Client: What surface of the target does this minibinder cover? The target is transcription elongation factor GreAB from Imperialibacter, possibly a single domain of it.

Target: MNPIITKADHNTIKSLIANLPDHLKTAEIRQLTNELNRARVVANDKIPEDVIRLNSYFEIEEINSKQQINFTVTLPNKANIAEKRVSILSPLGIALIGFRKGMTVQWTLPGGPKKLKILKVEQAIEEAKIQTL

Starting binder: SNESEKELIKLLRRVVEYIEKAQSKKGSKKYKRKAEKLMKRIRKKFGLSYFELNYLVFLEIVKIFL

In silico complex, binder last:
Amino acid sequence: MNPIITKADHNTIKSLIANLPDHLKTAEIRQLTNELNRARVVANDKIPEDVIRLNSYFEIEEINSKQQINFTVTLPNKANIAEKRVSILSPLGIALIGFRKGMTVQWTLPGGPKKLKILKVEQAIEEAKIQTL
Amino acid sequence: SNESEKELIKLLRRVVEYIEKAQSKKGSKKYKRKAEKLMKRIRKKFGLSYFELNYLVFLEIVKIFL
Repeated sequence: MNPIITKADHNTIKSLIANLPDHLKTAEIRQLTNELNRARVVANDKIPEDVIRLNSYFEIEEINSKQQINFTVTLPNKANIAEKRVSILSPLGIALIGFRKGMTVQWTLPGGPKKLKILKVEQAIEEAKIQTL
Repeated sequence: SNESEKELIKLLRRVVEYIEKAQSKKGSKKYKRKAEKLMKRIRKKFGLSYFELNYLVFLEIVKIFL
């Protein structure tokens, strides 16, 4: 299953990776690079509403335990765990970017692998779009 | 030490409690401030960077809820 990523986000994430020092280009960063390379790149107005993109709020469920958590994925410089904002370069951001509601992704934690189902995606409200209504 | 690690985990769990309480609309600003103040104290006491502490809090959330 190929991730769906906007042209803008694709460019932004590629730039973030290119600017990382070599010692921070971990296995997870290589995974993100591979996902970007295989991504279906679409125009910003063509991305489905239920796809996780930069600044999306999401809710996920571990499929065996049915336990749920929620976060917003952001640029690294806007990450703040007190507000449940996680970086796109975090392991969870890397696992989820470009996938949509109803999909299940595999994610490996220090407790072993987890299968995470995406239950809900909400996009950030853009002031320009609201004003033109 | 093992005792220092146990203290850190206890404080991390308290941060997570504040973060979860901040999810309600009532008291959201209060609990966000409590979480931020406690995170600052933890960073100073344990010599952690902002990124290290954010990651440790994130991992504690995952441990508690997943």

Consultant: It covers a hydrophobic patch around target I69, F71, V86, L92 and W107, plus the neighboring loop from A79 to K84. The binder's third helix lies along the patch, while its first two meet the loop. Every structure and outcome here is computed, not measured.

Client: Binder N54 hydrogen-bonds to the backbone of target I81, and binder F58 sits against target F71, V86, L92 and W107. Would N54->L + F58->V disrupt binding?

Consultant: Yes, predicted binding is severely disrupted, and the mutant has no reliable docked position. Leucine cannot make that hydrogen bond and valine may be too short for the patch, but their effects cannot be separated.

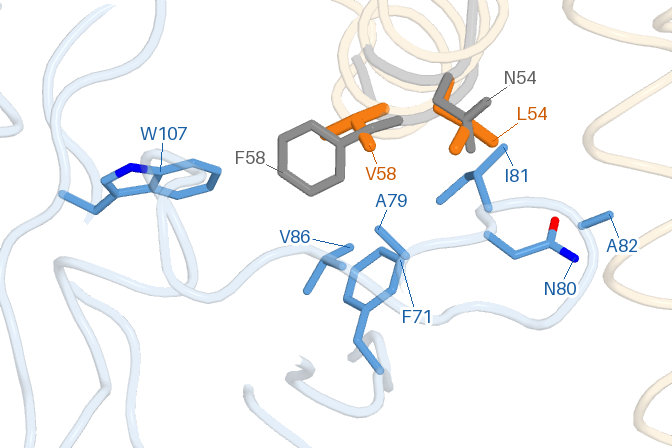
N54->L + F58->V laid onto the earlier pose near target F71, I81, V86 and W107, with old side chains gray, new ones orange and target residues blue. The close-ups each come from a single predicted structure, whose polar contacts are dashed; the discussion ignores those that don't recur across predictions.

Client: Binder I19 rests on target A82 and K84, and binder A35 grazes A82. Does I19->T + A35->V weaken or strengthen the grip?

Consultant: It greatly weakens the predicted grip. V35 presses on target A82, but T19 only brushes I81 and A82. Lost hydrophobic cover at 19 or crowding at 35 could be responsible.

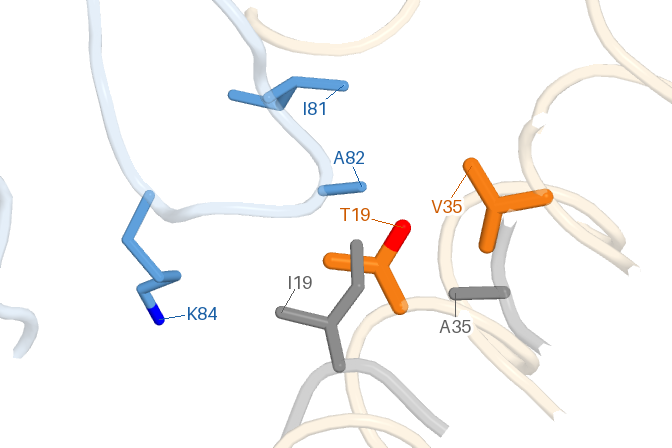
I19->T + A35->V beside target I81, A82 and K84.

Client: Back to binder F58 in the hydrophobic patch. Does F58->L alone make the binder stickier?

Consultant: Yes, it is predicted to be stickier, and becomes the running best. L58 keeps target F71, V86 and L92 and reaches I81, while binder K32 gains a salt bridge with target E83. Leucine probably fits this hollow more comfortably than a rigid ring.

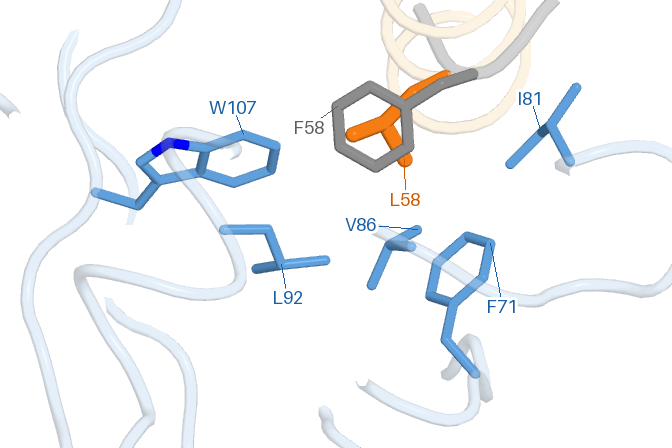
F58->L among target F71, I81, V86, L92 and W107.

Client: Binder K32 now pairs with target E83, while binder K37 has no lasting contact. Would you expect K32->V + K37->R to help engagement?

Consultant: Yes, it should help, and both mutations enter the running best. V32 lies against target E83 without a salt bridge, R37 stays clear of the target, and binder L66 picks up target Q68. That salt bridge seems dispensable, though neither mutation can be credited alone.

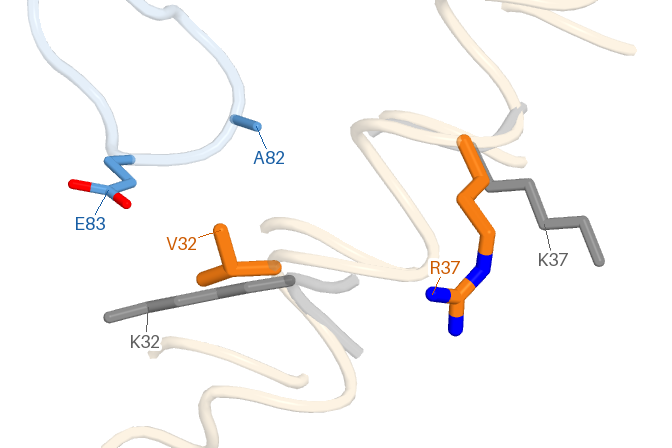
K32->V + K37->R, shown with target A82 and E83.

Client: Binder L59 skims target L109 and P110. Would L59->E disrupt binding?

Consultant: No, predicted binding looks undisturbed, and the running best stays. E59 just brushes target P110, probably remaining exposed enough to keep its charge in water.

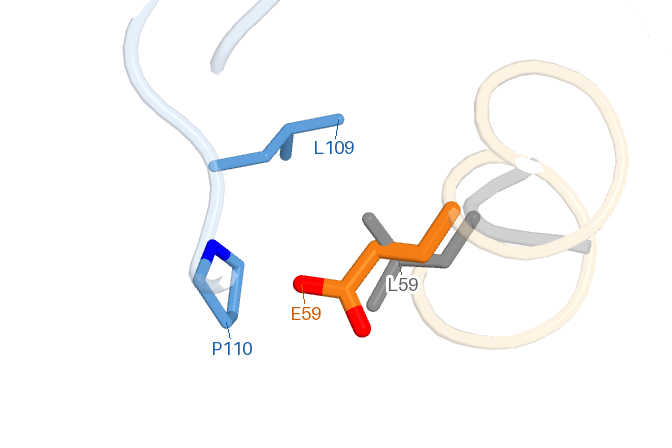
L59->E near target L109 and P110.

Client: Binder F65 lightly touches target Q67 and I69, and binder L66 nestles against target Q67, Q68, I69 and K114. Does F65->Y + L66->Q weaken or strengthen the grip?

Consultant: It weakens it sharply in the prediction. Y65 settles on target Q67 and I69, but Q66 retains only glancing contact with L109 and K114. Both mutations add polarity, which may suit the area around I69 poorly.

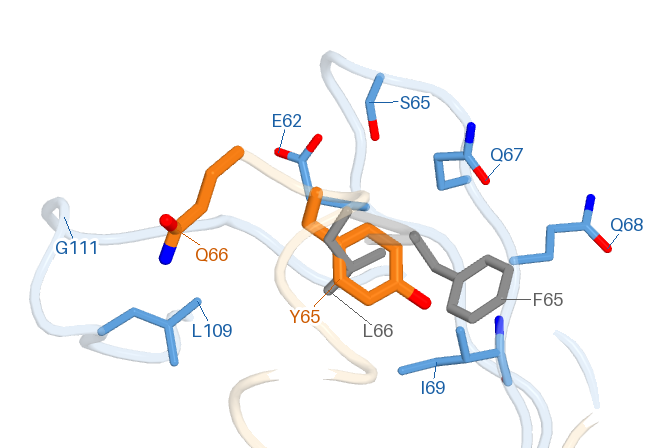
F65->Y + L66->Q near target Q67, Q68, I69 and L109, with the old binder laid onto the new pose.

Client: Binder Y55 leans on target P91, and binder K63 makes no stable contact. Does Y55->D + K63->E make the binder stickier?

Consultant: Yes, the modelled binder is stickier, and this is the new running best. D55 only grazes target S90 and P91, and E63 stays off the target. The contacts do not explain the gain; reduced bulk or a more negative overall charge might contribute.

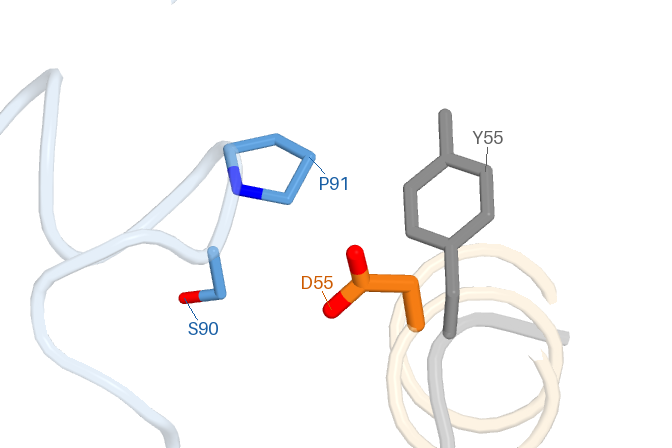
Y55->D beside target S90 and P91.

Client: Binder F51 rests on target P76, and binder L58 on target F71, V86 and L92. Would you expect F51->E + L58->F to help?

Consultant: No, it should hinder engagement. F58 adds target I81 and W107, but E51 loses P76, and binder Y50 stops packing against target A79. The result agrees with the earlier preference for leucine at 58, although the loss at 51 may also matter.

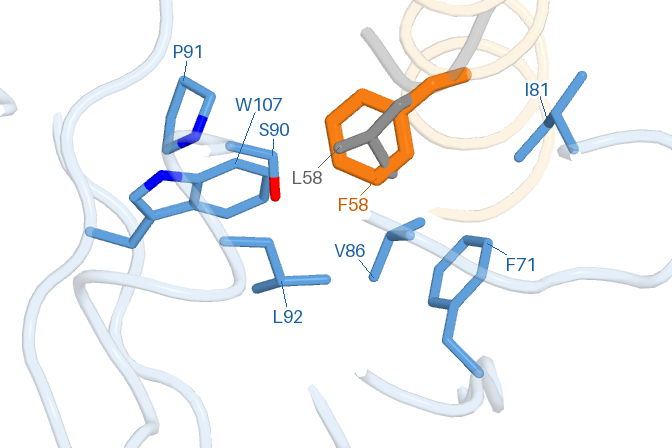
L58->F among target F71, I81, V86, L92 and W107.

Client: Binder D55 skims target S90 and P91, with L58 still in the patch. Would D55->Q + L58->Y disrupt binding?

Consultant: Yes, predicted binding suffers heavily. Q55 touches much as D55 does. Y58 hydrogen-bonds to the backbone of target L92 and contacts I81 and W107, but gives up F71 and V86. A bulky, polar-tipped ring plausibly fits badly here, though Q55 may share the blame.

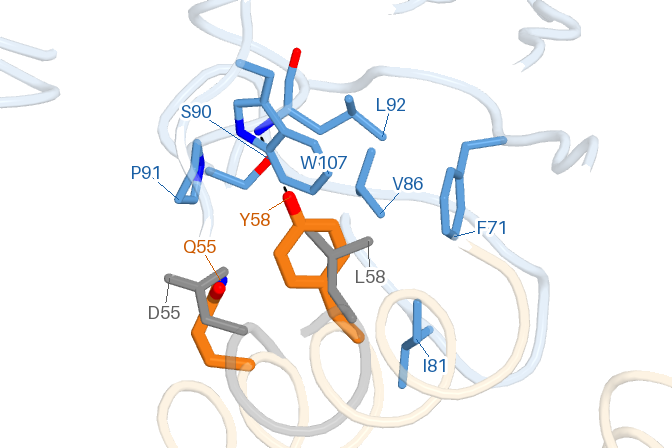
D55->Q + L58->Y near target F71, V86, P91, L92 and W107.

Client: Binder I61 lies against target F71 and I81, and binder L66 against target E62, Q67, Q68, I69 and K114. Does I61->D + L66->S weaken or strengthen the grip?

Consultant: It weakens the predicted grip drastically, leaving no convincing bound arrangement. Aspartate would bury a charge against hydrophobic side chains, and serine removes most of the bulk at 66. Either could be costly.

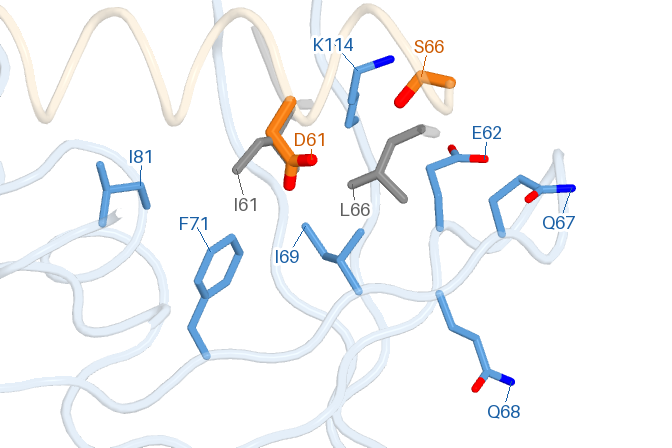
I61->D + L66->S laid onto the earlier pose near target Q67, I69, F71, I81 and K114.

Client: Binder I19 now contacts target I81, A82 and K84, and D55 sits lightly by target S90 and P91. Does I19->L + D55->N make the binder stickier?

Consultant: No, it is predicted to be less sticky. N55 rests on target P91, but L19 keeps only A82, and binder Q23 and V32 slip off target K84 and E83. Leucine's different branching may loosen the fit to this loop, though this pair alone cannot establish that.

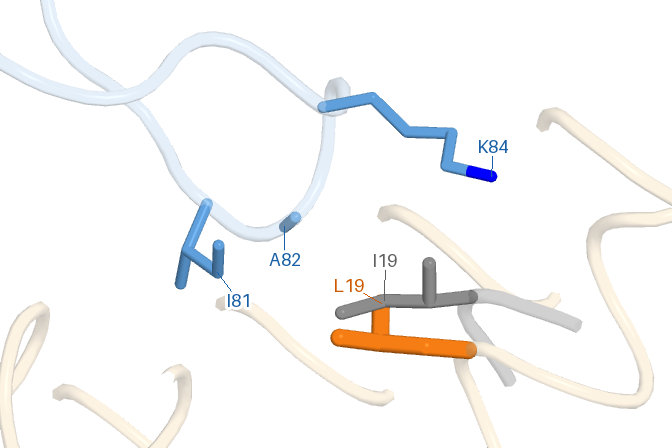
I19->L beside target I81, A82 and K84.

Client: Binder Q23 lies along target K84. Would you expect Q23->S to help?

Consultant: No, predicted engagement seems unaffected, so the running best stands. The shorter serine hardly reaches target K84, suggesting this contact contributes little.

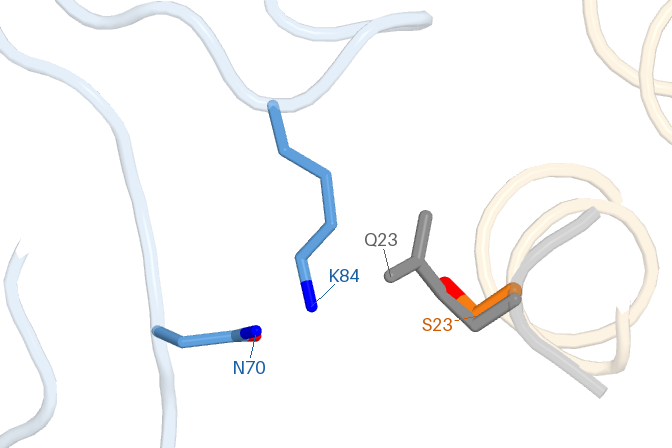
Q23->S near target N70 and K84.

Client: With Q23 on target K84, binder E36 hydrogen-bonds to target N80 close to the like-charged E83. Would Q23->E + E36->N disrupt binding?

Consultant: No, modelled binding is about the same, and neither mutation is kept. E23 gains a salt bridge with target K84 and a hydrogen bond to N70, while N36 keeps N80 without the repulsion. Water may compete for these polar groups, leaving little net benefit.

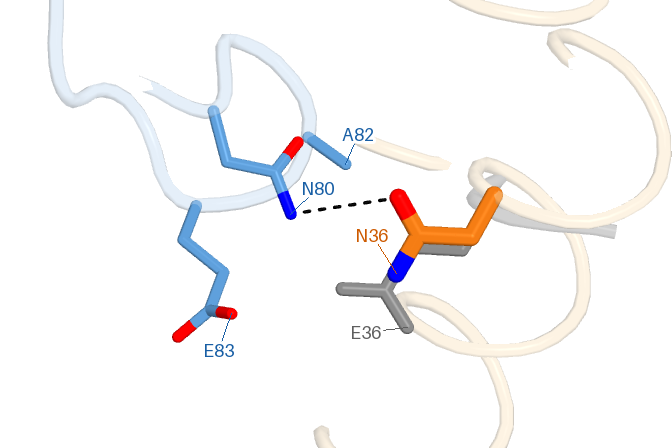
E36->N beside target N80, A82 and E83.

Client: Binder I19 touches target I81, A82 and K84, and binder F65 grazes target Q67 and I69. Does I19->L + F65->Y weaken or strengthen the grip?

Consultant: It weakens it greatly in the prediction. L19 again keeps only target A82, while Y65 touches as lightly as F65. Both mutants carrying Y65 fare very poorly, so its hydroxyl is suspect, but it never appears alone and its contacts offer no explanation.

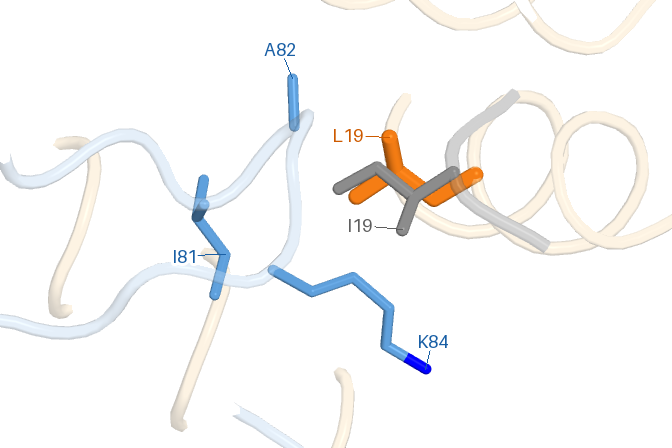
I19->L against target I81, A82 and K84.

Client: Given that light contact of binder F65 with target Q67 and I69, does F65->L make the binder stickier?

Consultant: No, it is predicted to be about equally sticky, and is not kept. L65 packs against target I69, so a nonpolar side chain seems sufficient without a ring.

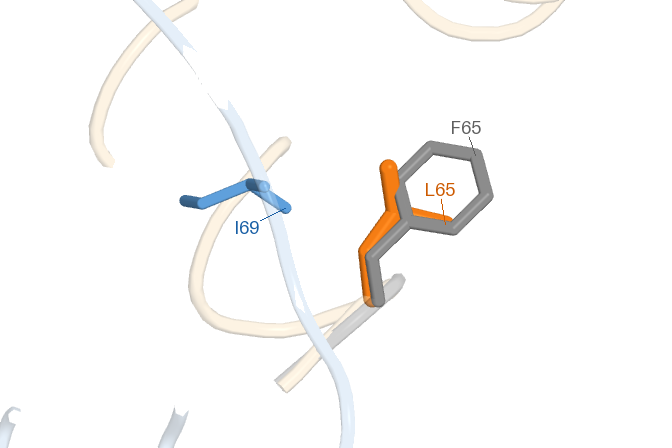
F65->L beside target I69.

Client: Binder D55 only brushes target S90 and P91. Would you expect D55->N alone to help?

Consultant: No, predicted engagement seems unchanged, and D55 stays. N55 makes the same slight contacts, so the negative charge appears unnecessary. This also points to I19->L as the likely cause of the loss with I19->L + D55->N.

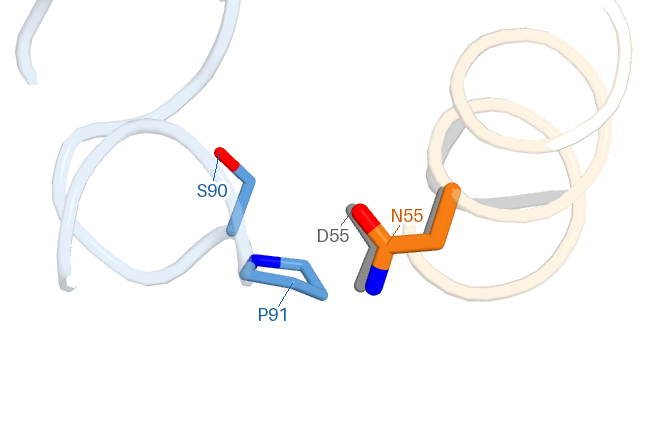
D55->N near target S90 and P91.

Client: Binder L66 spans target E62, Q67, Q68, I69 and K114. Would L66->M disrupt binding?

Consultant: No, predicted binding holds about level, so L66 stays. M66 keeps target E62, I69 and K114, trades Q67 and Q68 for E61 and L116, and makes a backbone hydrogen bond to K114. Methionine probably preserves the nonpolar bulk that glutamine and serine lack.

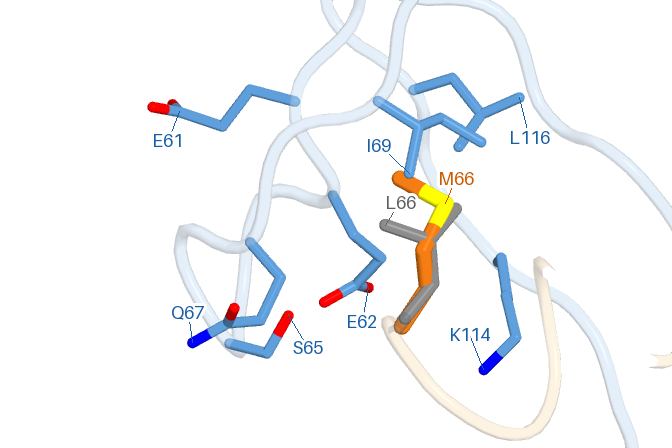
L66->M among target E61, E62, I69, K114 and L116.

Client: Which design is best overall?

Consultant: The one carrying K32->V + K37->R + Y55->D + F58->L + K63->E. Its predicted binding is far better than the starting binder's, with a confidently modelled interface.

Final binder: SNESEKELIKLLRRVVEYIEKAQSKKGSKKYVRKAERLMKRIRKKFGLSYFELNDLVLLEIVEIFL

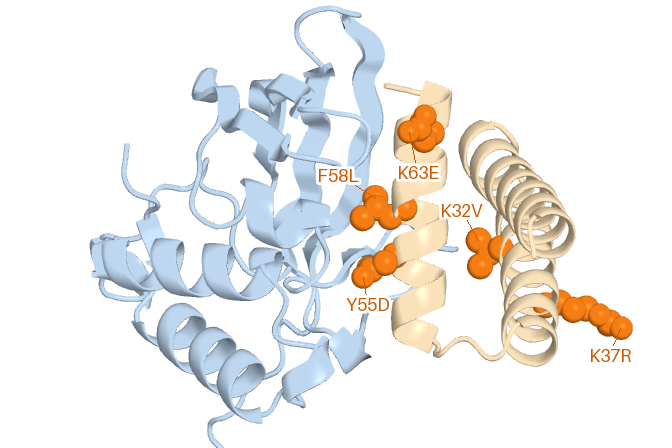
The final complex, with the target pale blue, the binder pale orange and side chains that differ from the start as orange spheres.

Client: What does this target want from a binder?

Consultant: The predictions favor a well-fitted hydrophobic face on the third helix: leucine at 58 against target F71, V86 and L92, isoleucine at 61 against F71 and I81, phenylalanine or leucine at 65, and leucine or methionine at 66 near I69. On the target's loop, the best design keeps binder I19 against I81, A82 and K84, with binder Y50 and N54 hydrogen-bonding to the backbone of A79 and I81.

Binder positions 23, 36 and 59 look tolerant, 32 needs no salt bridge, and 55 accepts aspartate or asparagine. The predictions favor avoiding aromatic rings or valine at 58, leucine or threonine at 19, and polar replacements at 61, 65 and 66, although most of those warnings rest on paired mutations.